The target was the HTH-type transcriptional regulator ImmR, from Rhodobacterales.

Target sequence: MTAETQNDWYDPEATTFGDRLAGAREAAGMTQKQMAQRLGVKLKTLQGWEDDVTEPRANKLSTISGLLNVSLRWLLMAEGDGPDAPTDAAEDADVTALVTEIRALRTQVVGTAERLGLLEKKLRKALQDRV

Starting minibinder sequence: SMALVRLARAVERAGEKFYEVEEDLEAGNIPNEVIDEFMEAFDNLIEQYKAVIRRFGGDGHFRFVIQKLKRFLERVQELRDILEELFEEYIRLR

Structure prediction before any mutation:
């Protein structure tokens, strides 16, 4: 029997690696700054992981897993030992559907931001090539 | 939700204007009208992000997805300011 309502907070279709990382960090009672300090990384590096811009390398994943007391499999796949879901997130299907819809729009927005960055580079190049 | 529908439409419109700007840049000239329409679509996109954040940002059920939208809004606002400066220089130099 699949885990249903109470474990769906970290459902892989509704959450990303960055979501699980942020959730586990908060369950451990740490700010992003505190966790970055403990990991020996810059705050922007941790923020990039939680925003799904970059992923930590395997050695950092192992350290993160131990620091947050969650399994590596849970961080990567939402399977195995993870933190408890927040109590206010025990939930009905209508909220899960809305989260999924907002996540799909977010994916489109990330793609738009990537196109903006490429346009910035092209425009800078065009300006450099002018005399 | 109407806020989500407006955001999705704003993303689509911004994508259309990106295409137009990219084509005109490759052709060697971006008309002022195309720049203005792009910047207007971009500013509307920012406003629709803010509307979604206001609609859902006080509800813990949406905490993760809204937190990420806030960070992407910061990135989009930074890029907006950069592109405005670059377009101003582009217009000045042609």
């Amino acid at each position: 029997m699949t885990a249903e309502t109470q474990n769906d907070w970290y459902d892989p279709e509704a959450t990303t690696f960055g979501d699980r990382l942020a959730g586990a960090r908060e369950a451990a009672g740490m700010t992003q700054k505190q966790m970055a300090q403990r990991l020996g990384v810059k705050l922007k590096t941790l923020q990039g992981w939680e925003d799904d811009v970059t992923e930590p390398r395997a050695n950092k994943l192992s350290t993160i897993s131990g620091l947050l007391n969650v399994s590596l499999r849970w961080l990567l796949m939402a399977e195995g030992d993870g933190p408890d879901a927040p109590t206010d997130a025990a939930e009905d299907a209508d909220v899960t559907a809305l989260v999924t819809e907002i996540r799909a729009l977010r994916t489109q927005v990330v793609g738009t931001a990537e196109r903006l960055g490429l346009l910035e580079k092209k425009l800078r190049k065009a300006l450099q090539d002018r005399v | 939700s109407m806020a989500l529908v407006r955001l999705a439409r704003a993303v689509e419109r911004a994508g259309e204007k990106f295409y137009e700007v990219e084509e005109d840049l490759e052709a060697g000239n971006i008309p002022n009208e195309v720049i203005d329409e792009f910047m207007e679509a971009f500013d509307n996109l920012i406003e629709q992000y803010k509307a979604v954040i206001r609609r859902f940002g006080g509800d813990g059920h949406f905490r993760f997805v809204i937190q990420k939208l806030k960070r992407f809004l910061e990135r989009v606002q930074e890029l907006r300011d950069i592109l405005e400066e670059l377009f101003e220089e582009y217009i000045r130099l042609r």

Every structure, and every verdict on whether a change strengthened, weakened or preserved binding, was computed rather than measured.

The first step, V21I/F56Y/H61N/V65I, left predicted binding about level with the starting design, which remained the template. Binder Ile21 and Tyr56 kept their respective target partners, Leu119 and Ile102. Asn61 stayed against target Val95 but lost the histidine's hydrogen bond to Glu91, while Ile65 extended its reach to target Arg106. The changes may each have been harmless, or may have offset one another.

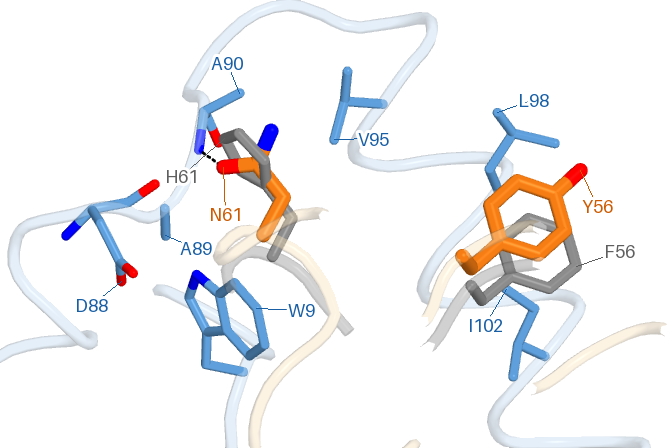
H61N and F56Y with target residues including Val95, Leu98 and Ile102, with old side chains in gray, new ones in orange and target residues in blue. Here and below, any dashes link polar atoms that lie close in one sampled model; the discussion ignores those that don't recur across predictions.

R71N had a neutral predicted effect and was not kept. Binder Arg71 had touched target Gln47 and formed a salt bridge with Asp51. The shorter, uncharged asparagine lost Gln47 but hydrogen-bonded to Asp51, so one polar interaction may have stood in for another.

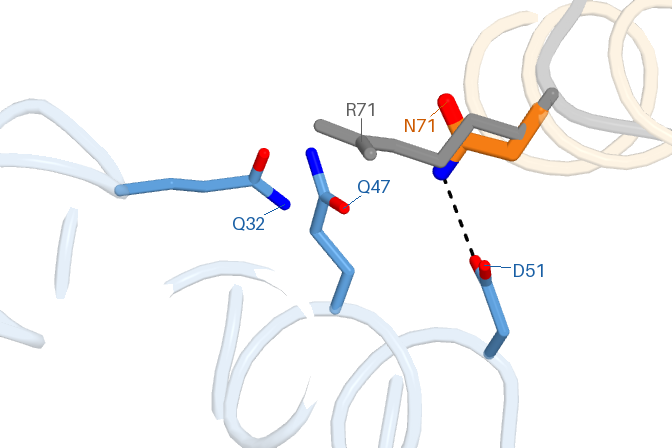
R71N with target Gln32, Gln47 and Asp51.

Y19E gave neither a better nor a poorer predicted binder, and the template stood. Binder Tyr19, on the first helix, only grazed target Arg115. Glutamate did no more, despite carrying a complementary charge.

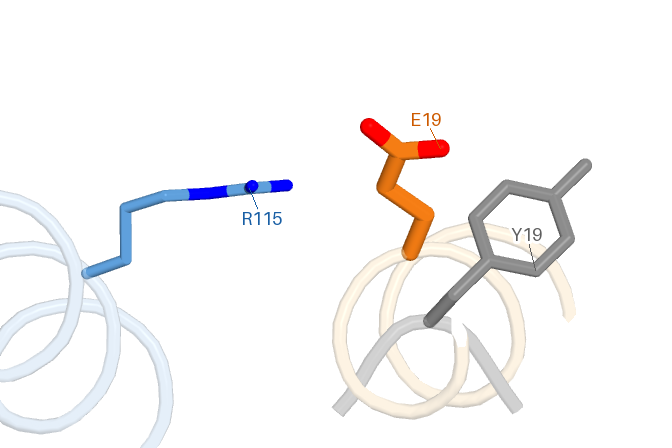
Y19E with target Arg115.

Y19W also left predicted binding essentially unchanged and was set aside. The larger ring still only brushed target Arg115, suggesting that this binder position lay too far toward the rim for extra bulk to be buried.

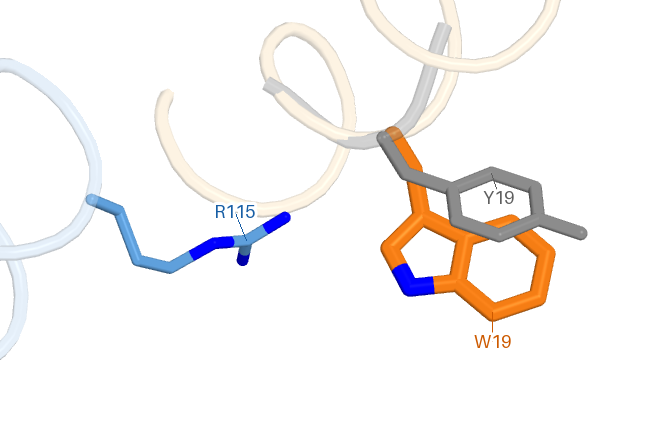
Y19W with target Arg115.

F38D made a poorer predicted binder and was dropped. Phe38, on the binder's second helix, had rested against target Leu116 and Leu119. The variant could not be placed reliably on the target, so its contacts were unknown. A likely cause was the cost of removing a charged group from water to face leucines that offered it no polar partner.

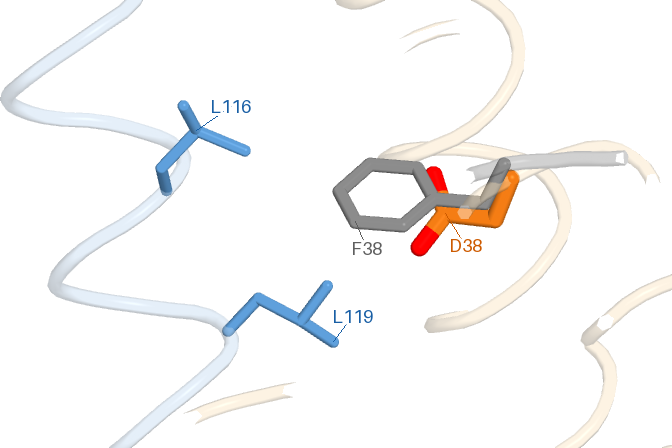
F38D with target Leu116 and Leu119.

F72D made a far better predicted binder and became the template. Phe72, on the binder's third helix, had lain against target Arg106 and Val110. Aspartate gave up Val110 but stayed against Arg106 and formed a salt bridge with it. Elsewhere, binder Leu69 and Leu83 gained contact with target Ile102 and Leu116, respectively, while binder Lys68 lost its hydrogen bond to target Thr16. The charge pairing probably drove the gain: unlike position 38, this site offered aspartate a positive partner.

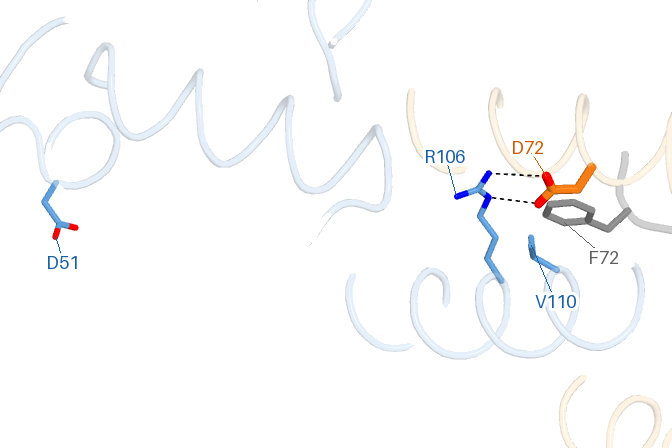
F72D with target Asp51, Arg106 and Val110.

The predicted effect of R94I was neutral, and it was not carried forward. The binder's last residue only skimmed target Arg130, whether arginine or isoleucine. The pose shifted, bringing binder Phe42 onto target Thr112 and Val76 onto target Ala113, while binder Leu4 lost target Ile102 and Leu105. These gains and losses may have balanced.

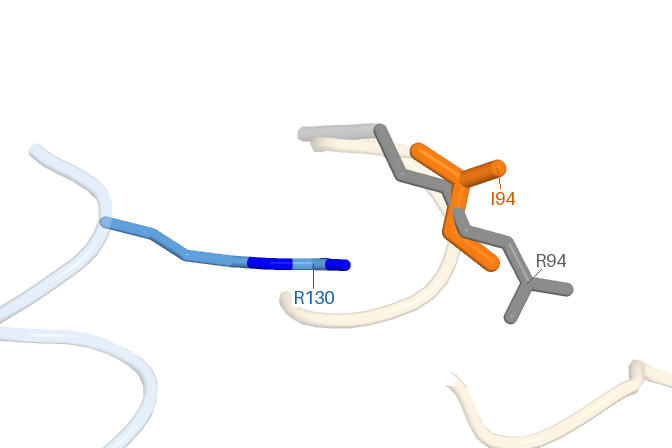
R94I with target Arg130, the old binder laid onto the new pose.

F38L/F62M/I82L/E89L had a strongly negative predicted effect and was discarded. In the template, binder Phe38 had met target Leu116, and Phe62 had covered target Leu98, Val99 and Ile102. Binder Ile82 and Glu89 had touched target Glu120 and Leu127, respectively. No dependable arrangement emerged for the variant. Removing two aromatic rings from hydrophobic patches was a plausible cause, but no single change could be blamed.

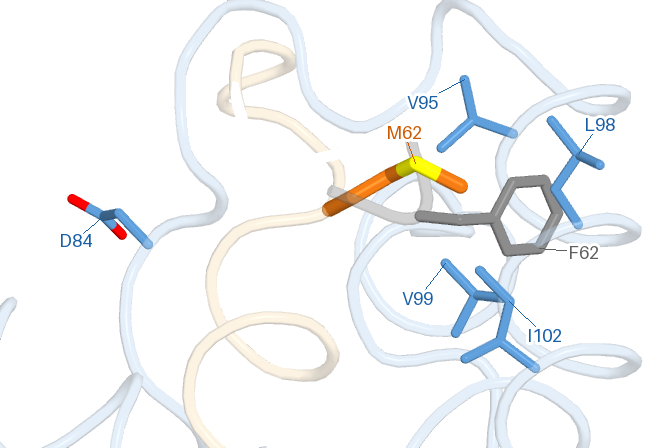
F62M with target residues including Val95, Leu98, Val99 and Ile102.

With L7A/V21I/R75E/R94L, predicted binding held about steady, and the template was retained. Binder Ala7 still reached target Leu105, and Ile21 still met target Leu119. Glu75 made no lasting contact where arginine had been marginal, and Leu94 remained peripheral. Target Leu105 lost binder Leu4 but gained Tyr49 and Val52, which may have compensated for the smaller residue at position 7.

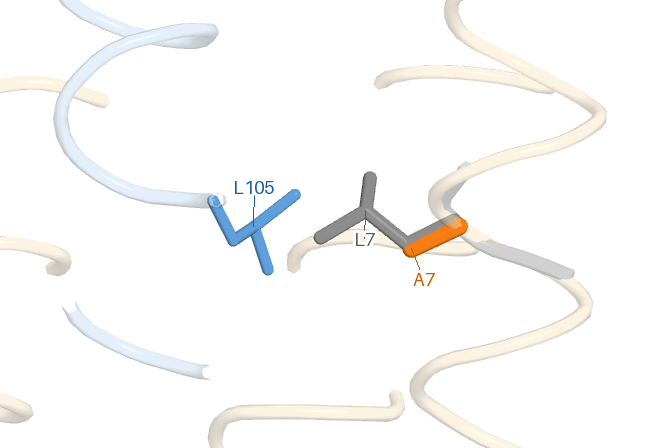
L7A with target Leu105, the old binder superposed on the new pose.

The predicted effect of F18L was positive, and it joined F72D in the template. Binder Leu18 touched the same target residues as the phenylalanine: Arg115, Leu116 and Leu119. Binder Phe42 gained target Thr112 and Leu79 gained target Leu116 and Gly117, while binder Glu22 and Glu26 lost salt bridges to target Lys122. The contacts at position 18 did not explain the gain, though a smaller side chain may have let the helices settle more snugly.

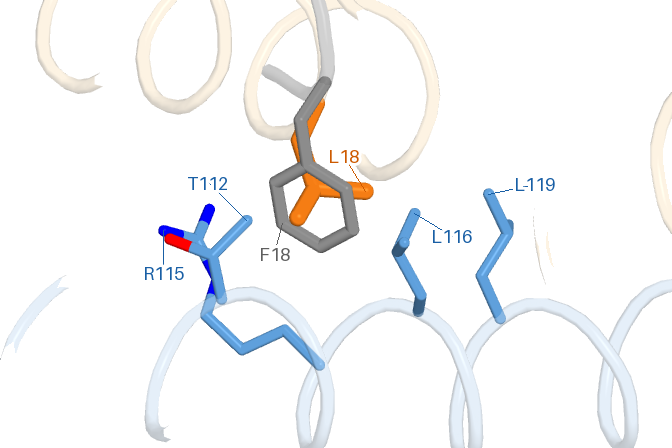
F18L with target Thr112, Arg115, Leu116 and Leu119.

V11L was about as good a predicted binder as the template and was not adopted at this step. Binder Val11 had touched only target Gln108, whereas leucine also reached Leu105 and Val109. The wider hydrophobic contact brought no clear benefit by itself.

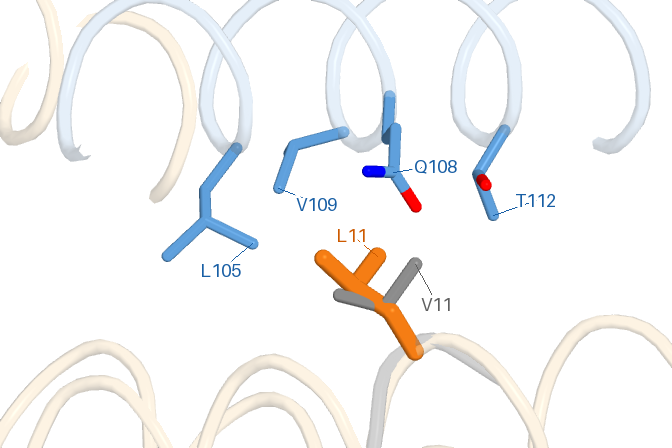
V11L with target Leu105, Gln108, Val109 and Thr112, the old binder laid onto the new pose.

Y19D made no appreciable difference to predicted binding and was left out. Binder Asp19 formed a salt bridge with target Arg115, which tyrosine had scarcely reached, but binder Leu18 lost contact with target Leu119. That loss may have cancelled the gain, or a salt bridge at the water-exposed rim may have been worth little.

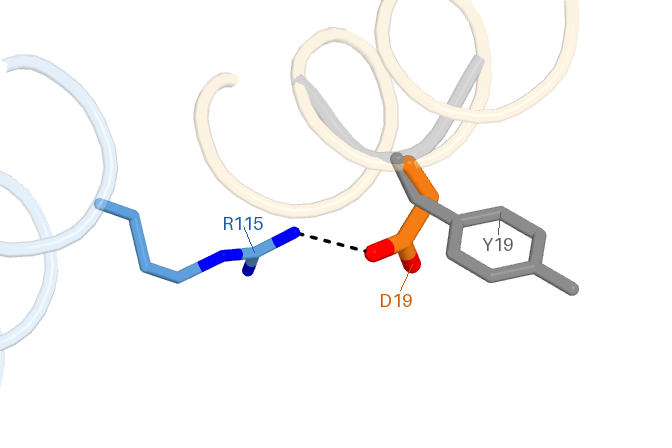
Y19D with target Arg115, the old binder overlaid on the new pose.

V21Y produced a much poorer predicted binder and was rejected. Tyrosine still touched target Leu119, as valine had, but binder Leu25 lost target Leu123 and binder Leu83 lost target Leu116. Since isoleucine had been tolerated here in combinations, the much bulkier ring probably disturbed the surrounding leucine packing.

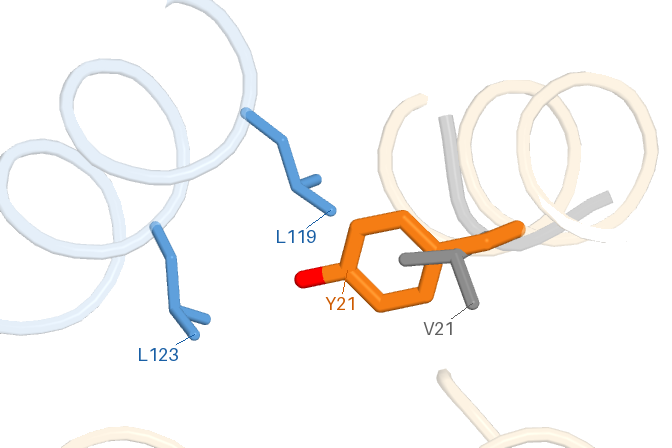
V21Y with target Leu119 and Leu123, the old binder laid onto the new pose.

V11L/F42V/Y49I/H61R gave a better predicted binder, and all four changes entered the template. Binder Leu11 again spanned target Leu105, Gln108 and Val109. Val42 only grazed target Leu116, where phenylalanine had pressed against both Thr112 and Leu116. Ile49 kept target Val109, and Arg61 kept target Val95. V11L had been neutral alone, so the gain apparently needed at least one of the other changes. A larger residue at 11 and smaller ones at 42 and 49 may have fitted the target helix better together.

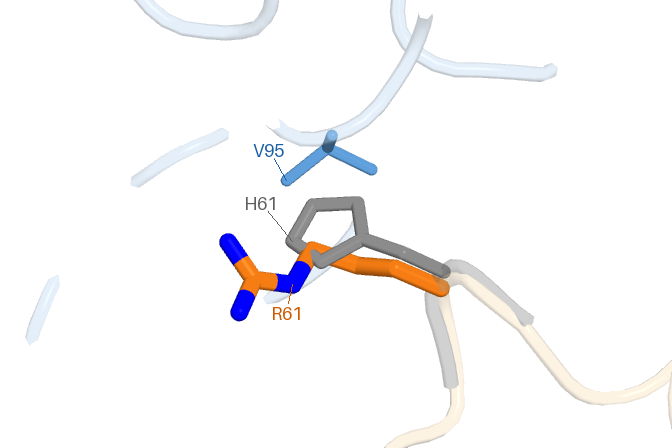
H61R with target Val95, the old binder superposed on the new pose.

For V21A/F38Y/I49V/L86I, the predicted effect was negative, so the template stayed. Binder Ala21 and Val49 were left with only faint contact to target Leu119 and Val109, respectively. Ile86 kept target Glu120, Leu123 and Arg124 but lost Leu127. Tyr38 preserved the contacts with target Leu116 and Leu119, though it added a polar hydroxyl. Thinner hydrophobic packing was a likely explanation, but the share of each change was unresolved.

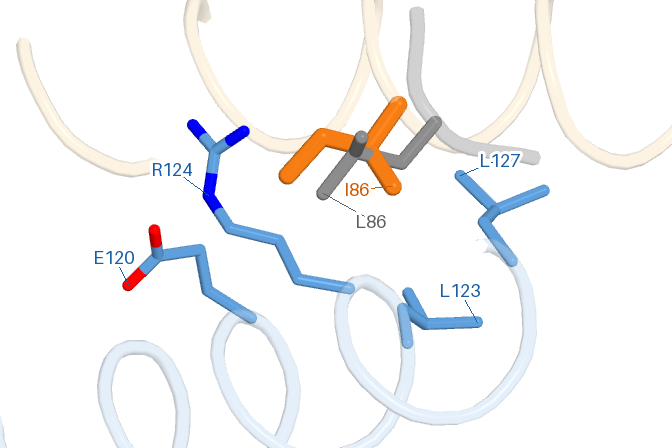
L86I with target Glu120, Leu123, Arg124 and Leu127.

A8G/L11A/V21S/R61M was a poorer predicted binder and was not kept. Binder Ala11 retained target Gln108 but lost Leu105 and Val109, and Ser21 no longer held target Leu119. Position 8 remained marginal, and Met61 still met target Val95. Binder Gly15 gained a backbone hydrogen bond to target Arg115. The lost nonpolar contact may have outweighed that bond, and glycine at position 8 may also have loosened the first helix.

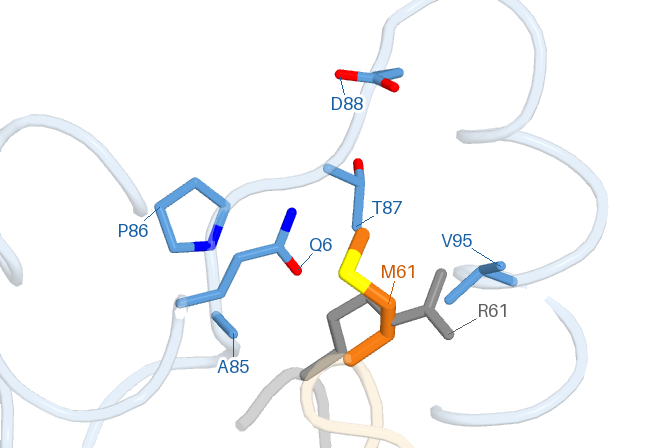
R61M with target residues including Pro86, Thr87, Asp88 and Val95.

The best design overall was the last template, carrying V11L/F18L/F42V/Y49I/H61R/F72D. It was a far better predicted binder than the start, and its interface was modelled with confidence.

Final sequence: SMALVRLARALERAGEKLYEVEEDLEAGNIPNEVIDEFMEAVDNLIEQIKAVIRRFGGDGRFRFVIQKLKRDLERVQELRDILEELFEEYIRLR

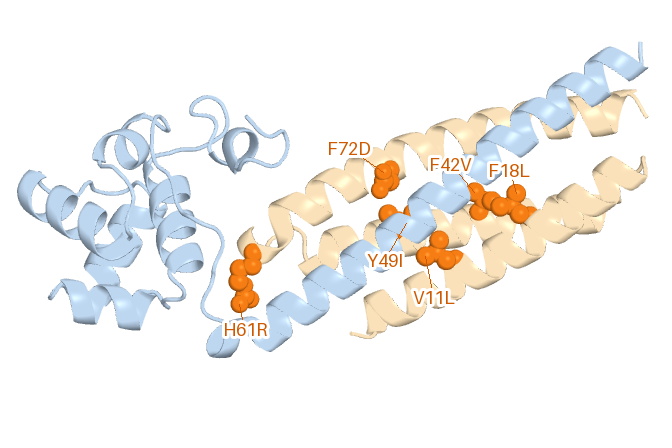
The whole final complex, with the target in pale blue, the binder in pale orange and side chains that differ from the start as orange spheres.

The predictions favored a long, mostly hydrophobic binder face laid along the target's helical stretch from Val95 to Arg130. Binder Leu4, Phe56, Phe62 and Val65 gathered around target Ile102, and binder Leu11 and Ile49 met target Val109. Binder Leu18, Val21, Phe38, Leu79 and Leu83 covered the patch formed by target Leu116 and Leu119, while binder Leu25, Leu86, Phe87 and Tyr90 surrounded target Leu123. Many of these positions were never varied, so their importance rested on modelled contacts alone.

Within that face, the clearest predicted preferences were for aspartate at binder position 72, paired with target Arg106, and for leucine over phenylalanine at 18. Valine or isoleucine suited 21, and phenylalanine suited 38. Leu11, Val42, Ile49 and Arg61 were favored as a set, whereas the changes tried at 19, 71 and 94 offered little. The predictions argued against aspartate at 38 and a bulky ring at 21. Less certainly, since those changes came in groups, they also argued against replacing Phe62 or trimming the nonpolar reach of positions 11, 21, 49 and 86.